How does a protein get a grip on helices whose exposed hydrophobic side chains lie among charges of both signs? Burying nonpolar surface pays, but every charge stripped of water needs a partner in return. That is the problem posed to a nanobody by this site on plant actin-related protein 2/3 complex subunit 5.

The target sequence is: MAEEGGRSGGGGGEDREDEDEDSEPVEAIINRIELKSRQVEWLLKSAQYAEALKTALDDSPTKTRDETCKSANWVVVHRVLMASKDTDALLSTLESEFYDILMKYIYRGLSTGDRPTCEQCLRLHEKLTEKAGMGCIVRALADKRHTV

The starting nanobody, our first lead, is: QVQLQESGGGLVQAGGSLRLSCAASGRVSRFVAAGWYRQAPGKEREFVATIIFDGSTEYADSVKGRFTISRDNAKNTVYLQMNSLKPEDTAVYYCAASLDILAGDFSGEEAYKYWGQGTQVTVSS

Predicted starting complex, target first:
């Protein structure tokens, strides 16, 4: 009964999402998010909000089922979203490869019921939809396998 | 599923120090946040300190400079070092932890899903 034996026997894809191709230990994922968090903090102190957003979104933990990893990265993203009052400037340099992941975080923020978070996420939702189109919304809401 | 057990409470004279420990049944590194609350007799439970997964910390104003929260992932434990204790620090101290967060406010009780049973700290004059 080896701990890793479940990888081969249970790897049918349905119940072992945390054992997929990334197969990374949760602690390794958390350590990378810790590093990212410190980078973001430095960027925010330097008023580099657009670069902070890209850093927060890059390599988001969508392949793991671990709630701590997802919540840790949400803390980092949320910190950036709430640090910038200029939503147009925040999104003006954002490359299209980040649109879908940002929309996922926007919907996570809207689900919190926290008024300041929801207000900022609604502003961001409007601006991102203008840049990315309605398909971004559909893709973010339909993707149940790679959530934030 | 997660159980938290506090220890290190006791009786100490004013000006003294105590170190509280919170042992977790799960990995401490899995907590997005872990913190300490306290409740004095006849009062509502109040925030003391929290530590977030990235090592950042927040303290109640009444304890800043005197208390330090930390964690040790190898020992699966969260600590509260309490220095320069005053009689008004007398309370039952509770460890709290969260695996998830709704928003970025870690000082509110609603951020924490798991709670220990408490340890008594008594500071005599």

Residues are numbered sequentially along each chain, not by an antibody scheme. Every structure and every shift in binding described here is computed, and none has been checked by experiment.

What happens when two binder aspartates give way in D54I+D100P? Predicted binding is greatly reduced. In the current lead, Asp54 of CDR2 forms a salt bridge with target Arg79 and hydrogen-bonds to target Ser37, while Asp100 of CDR3 does likewise with target Arg108 and Ser71. Neither new side chain can make such bonds, but the design has no reliable pose and the two effects cannot be separated.

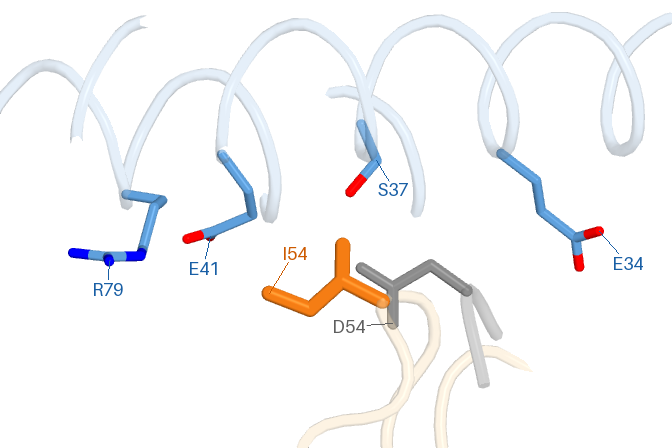
D54I is shown with the old side chain gray, the new one orange, and target Glu34, Ser37, Glu41 and Arg79 blue. Here and below, any dashes link polar atoms that lie close in one sampled model; the text counts only contacts that most of the models share.

Can an amide stand in for a ring in CDR2, as in F53N? By the model, this design is far less likely to bind. Binder Phe53 rests against target Ile33, Glu34, Ala72 and Val75. With asparagine no convincing complex emerges, probably because a small polar group covers this largely nonpolar patch poorly.

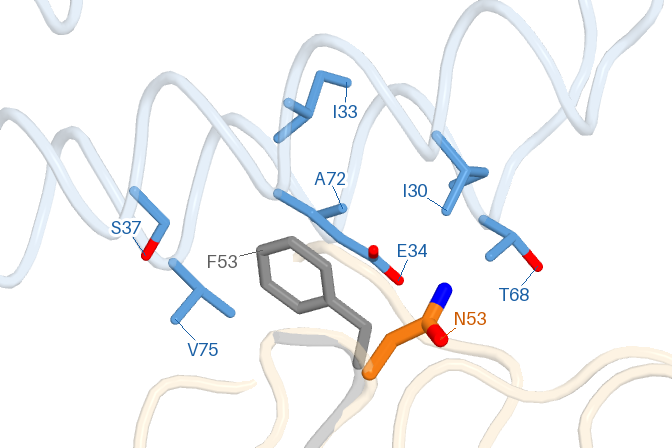
F53N is overlaid on the earlier pose, near target Ile33, Glu34, Ala72 and Val75.

What about adding a ring to CDR1 with V32F? Predicted binding is sharply reduced. Binder Val32 sits against target Thr68 and Ser71, and the phenylalanine design cannot be placed with confidence. A plausible reading is that the ring needs more room than this helix face offers.

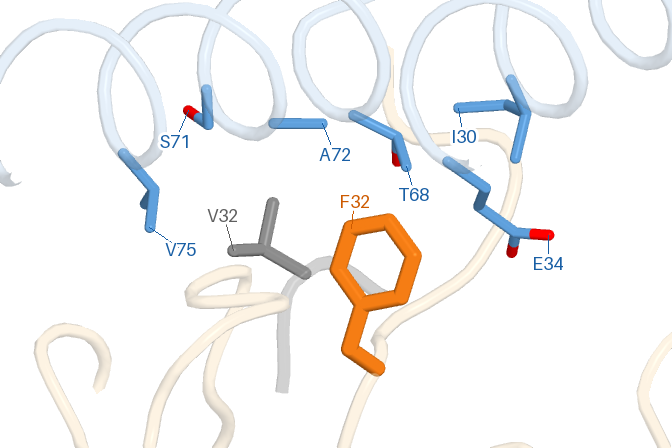
V32F appears beside target Thr68, Ser71, Ala72 and Val75.

How does a ring bearing a hydroxyl, V32Y, compare with the current lead? It too is much less likely to bind in the model. Tyrosine could in principle hydrogen-bond to target Thr68 or Ser71, which valine touches, yet no dependable pose results. Bulk again seems the likely obstacle.

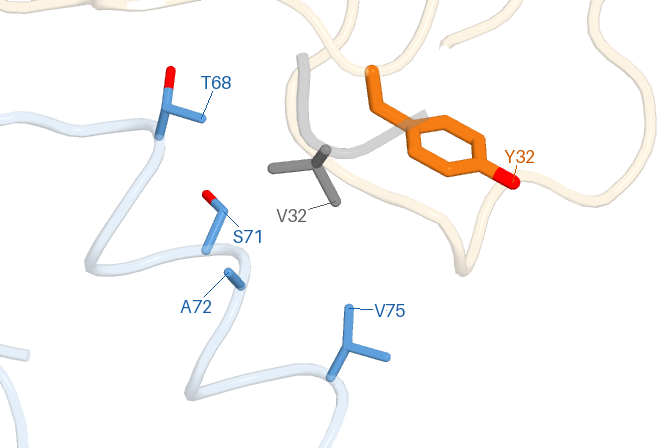
V32Y is drawn with target Thr68, Ser71, Ala72 and Val75.

Does histidine suit CDR2 in D54H? Predicted binding is greatly reduced. The binder loses the carboxylate that pairs with target Arg79 beside Ser37, and its placement becomes uncertain. Because this substitution comes alone, it suggests that the charge or compact shape of Asp54 matters in itself.

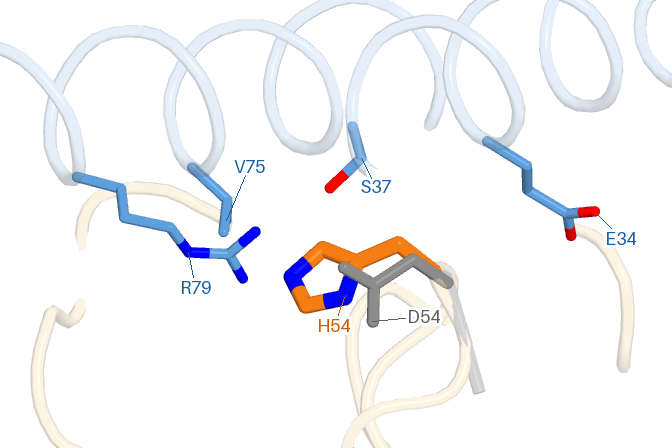
D54H is superimposed on the earlier pose, with target Glu34, Ser37, Val75 and Arg79.

What comes of two conservative substitutions, I52L+D100E? Predicted binding is greatly improved, and this design becomes the current lead. In CDR2, Ile52 has no steady target contact, whereas Leu52 grazes target Val75 and Arg79. Binder Glu100 gives up the aspartate's bonds to target Ser71 and Arg108 and leans on target Glu67, a like charge that was already close.

Those contacts hardly explain the gain. Elsewhere, however, Arg30 of CDR1 now lies against target Ile30, hydrogen-bonds to Asn31 and forms a salt bridge with Glu34. The loops may have settled differently, though neither substitution can be credited alone.

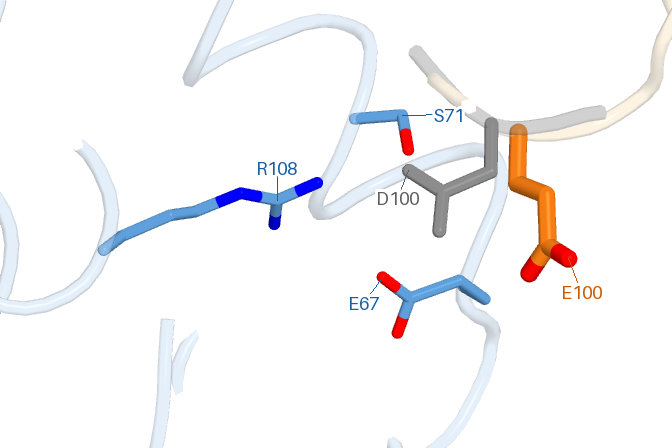
D100E is seen with target Glu67, Ser71 and Arg108.

On this new background, what does D54Y do? The model makes it far less likely to bind. Binder Asp54 still engages target Ser37 and Arg79 in the current lead, and tyrosine yields no trustworthy arrangement. Like histidine, it presumably cannot replace a short acid facing an arginine.

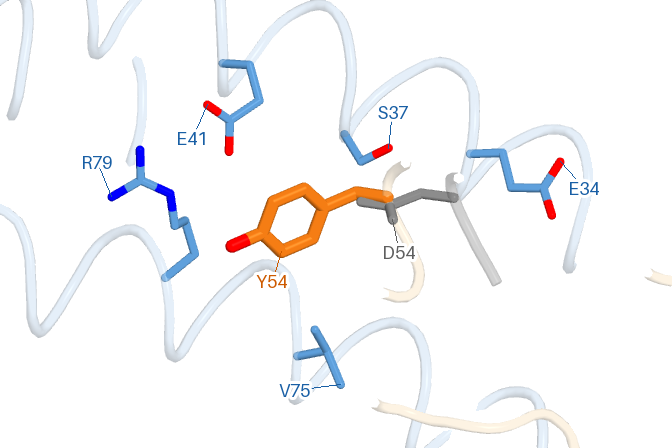
D54Y is pictured among target Glu34, Ser37, Glu41, Val75 and Arg79.

Suppose a CDR3 glycine acquires a side chain, through G104I? Predicted binding is strongly improved, and the substitution joins the current lead. Gly104 makes no lasting contact, but Ile104 reaches target Trp74, His78, Thr112 and Asp114, and binder Ser56 gains a hydrogen bond to target Arg79. The benefit probably comes from burying more surface, perhaps helped by a stiffer loop.

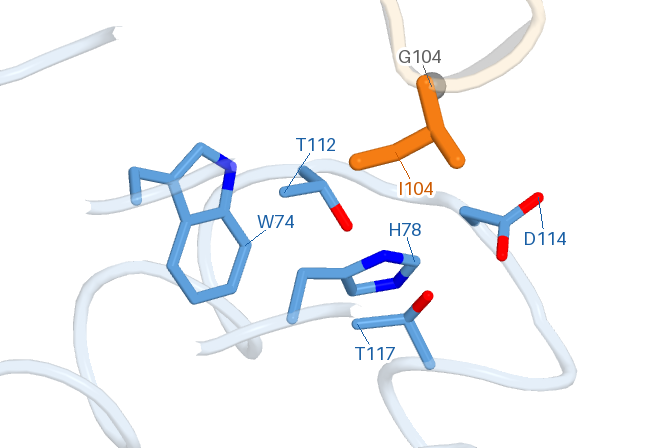
G104I is shown against target Trp74, His78, Thr112 and Asp114.

What if a nearby CDR3 ring is trimmed by F106V? Predicted binding is essentially unchanged, and the current lead keeps phenylalanine. Binder Phe106 only brushes target Val75 here, and Val106 has no consistent contact, so there seems to be little to lose.

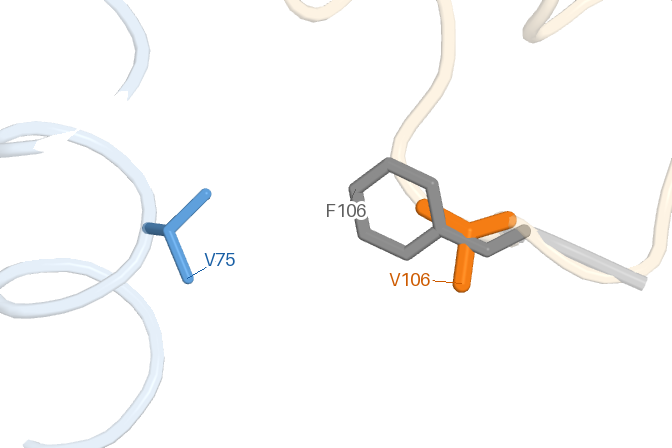
F106V is drawn beside target Val75.

How does CDR3 respond to the more polar pair L99K+I101S? This design is far less likely to bind, by the model. Binder Leu99 and Ile101 make backbone hydrogen bonds to target Thr68 and Ser71 respectively, and Ile101 also nestles against target Ser71, Trp74 and Val75. Losing that nonpolar cover could be costly, but with paired substitutions and no credible pose the cause stays open.

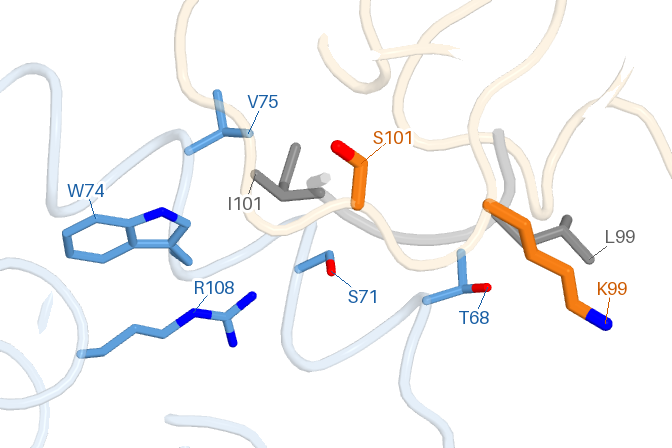
L99K+I101S is laid over the earlier pose, with target Thr68, Ser71, Trp74 and Val75.

What follows from shortening a CDR1 side chain with R30S? Predicted binding is heavily reduced. In the current lead, binder Arg30 forms salt bridges with target Glu27 and Glu34, hydrogen-bonds to Asn31 and lies along Ile30. Serine has neither the reach nor the charge, which may be why no well-defined complex is found.

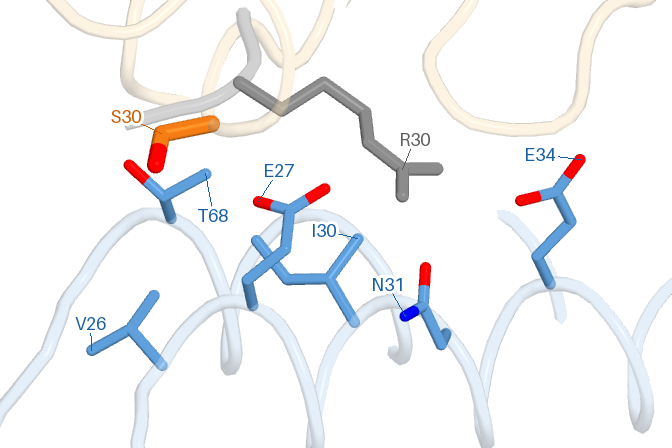
R30S is placed on the earlier pose, near target Glu27, Ile30, Asn31 and Glu34.

And what does one extra carbon do in V32L? Predicted binding is improved, and Leu32 is carried forward. Where valine touches target Thr68 and Ser71, leucine touches Ser71 and Ala72. Binder Phe106 also settles back onto target Val75, while binder Ile104 loses contact with target Trp74 and Thr112. Leucine may fill the available space without the rigid bulk of a ring.

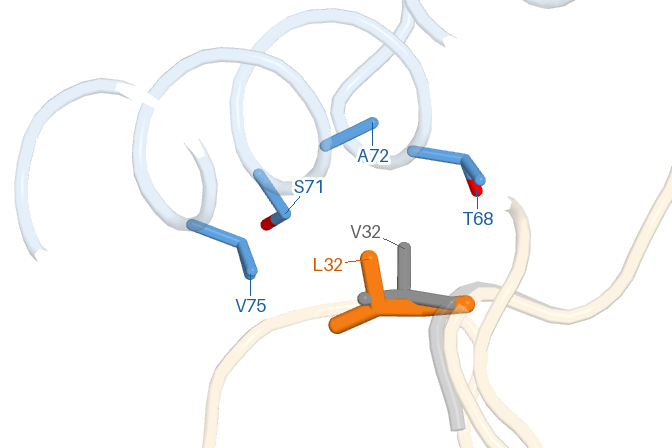
V32L appears with target Thr68, Ser71, Ala72 and Val75.

Can CDR2 use a different pair of polar residues, D54T+S56N? Predicted binding is greatly reduced. Binder Thr54 still touches target Ser37 but lacks the aspartate's bonds to Ser37, Arg38 and Arg79. Binder Asn56 drops the serine's hydrogen bond to Arg79 and merely skims target Glu41. Releasing Arg79 from both positions is a likely cause, though their shares are unknown.

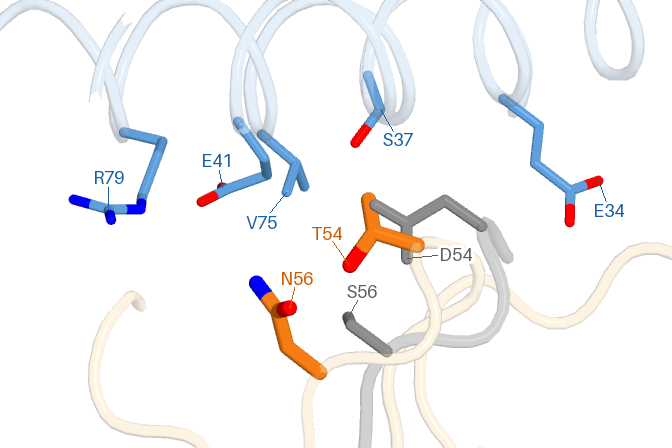
D54T+S56N is shown with target Glu34, Ser37, Glu41 and Arg79.

What happens when L99G removes a CDR3 side chain altogether? The design is less likely to bind, according to the model. The backbone hydrogen bond from binder Leu99 to target Thr68 fades to a glancing contact, and binder Asp54 loses its backbone bond to target Arg38. Glycine's flexibility may loosen the loop, since a side chain also restrains the backbone that carries it.

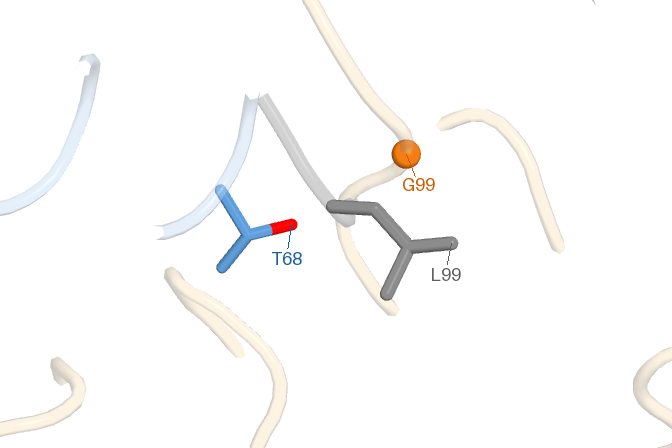
L99G is seen next to target Thr68.

How does the combination R30Y+L99N fare? Predicted binding is much reduced. Binder Asn99 keeps the backbone bond to target Thr68, but binder Tyr30 retains only the contact with target Ile30, giving up Glu27, Asn31 and Glu34. The binder's framework Arg71 also loses its salt bridge to Glu34. The missing charge at position 30 is the likelier cause, in line with R30S, although this pair does not isolate it.

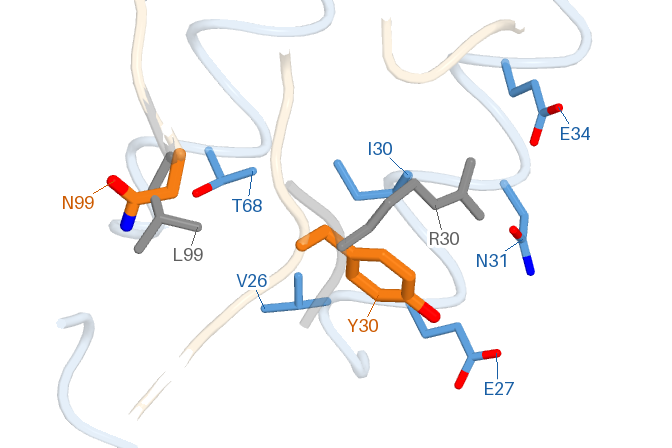
R30Y+L99N is pictured with target Glu27, Ile30, Asn31, Glu34 and Thr68.

What if polar and nonpolar character trade places in L32N+S56L? The model finds binding far less likely. Binder Asn32 stays against target Ser71 and Ala72 and adds hydrogen bonds to the backbone of Thr68 and Ala72, while binder Leu56 touches target Arg79 without the serine's hydrogen bond. The new bonds may not repay the cost of taking an amide out of water, but either substitution could be responsible.

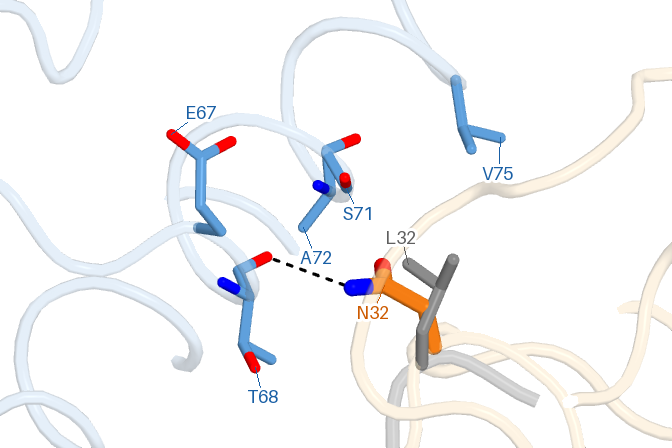
L32N is drawn among target Thr68, Ser71, Ala72 and Val75.

Would a small hydroxyl serve at that position, in L32S alone? Predicted binding is greatly reduced. Binder Leu32 covers target Ser71 and Ala72, whereas the serine design has no secure placement. Taken with the other variants here, this suggests a preference for a medium-sized aliphatic side chain.

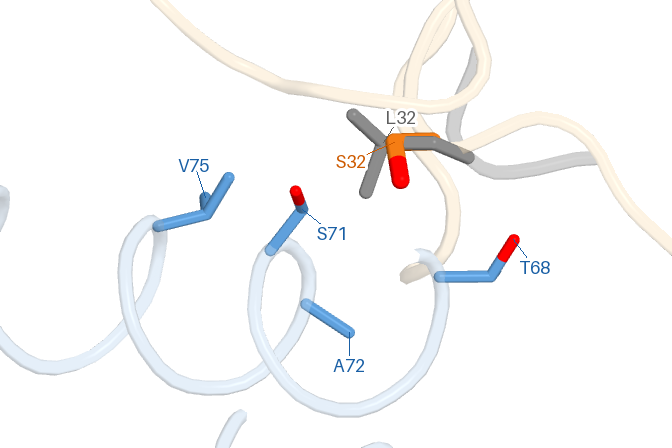
L32S is shown beside target Thr68, Ser71, Ala72 and Val75.

Which design, then, ranks highest? It is V32L+I52L+D100E+G104I, which has a confidently modelled interface and greatly improved predicted binding over the start.

Its sequence is: QVQLQESGGGLVQAGGSLRLSCAASGRVSRFLAAGWYRQAPGKEREFVATILFDGSTEYADSVKGRFTISRDNAKNTVYLQMNSLKPEDTAVYYCAASLEILAIDFSGEEAYKYWGQGTQVTVSS

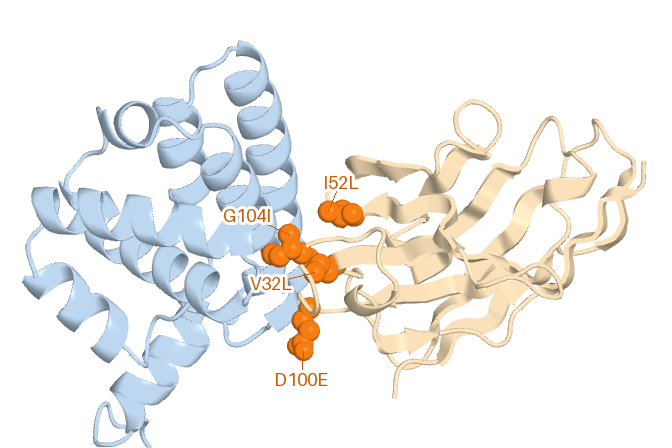
The whole final complex has the target in pale blue and the binder in pale orange, with the side chains of V32L+I52L+D100E+G104I as orange spheres.

So what does this target want from a binder? The predictions favor matched charges: binder Arg30 reaching target Glu27 and Glu34, supported by framework Arg71, and binder Asp54 facing target Ser37 and Arg79, with Ser56 alongside. They also favor nonpolar cover on the helices, from the ring of Phe53 over target Ile33, Ala72 and Val75, Leu32 at target Ser71 and Ala72, Ile104 by target His78, and probably Ile101 at target Trp74 and Val75. Binder Leu52 and Glu100 are supported only as a pair, leucine is preferred to glycine at binder position 99, and position 106 tolerates valine in the one setting tried.

What the predictions disfavor is a ring or a small polar group at binder position 32, a small amide in place of Phe53, and replacements that take the charge from binder position 30 or 54.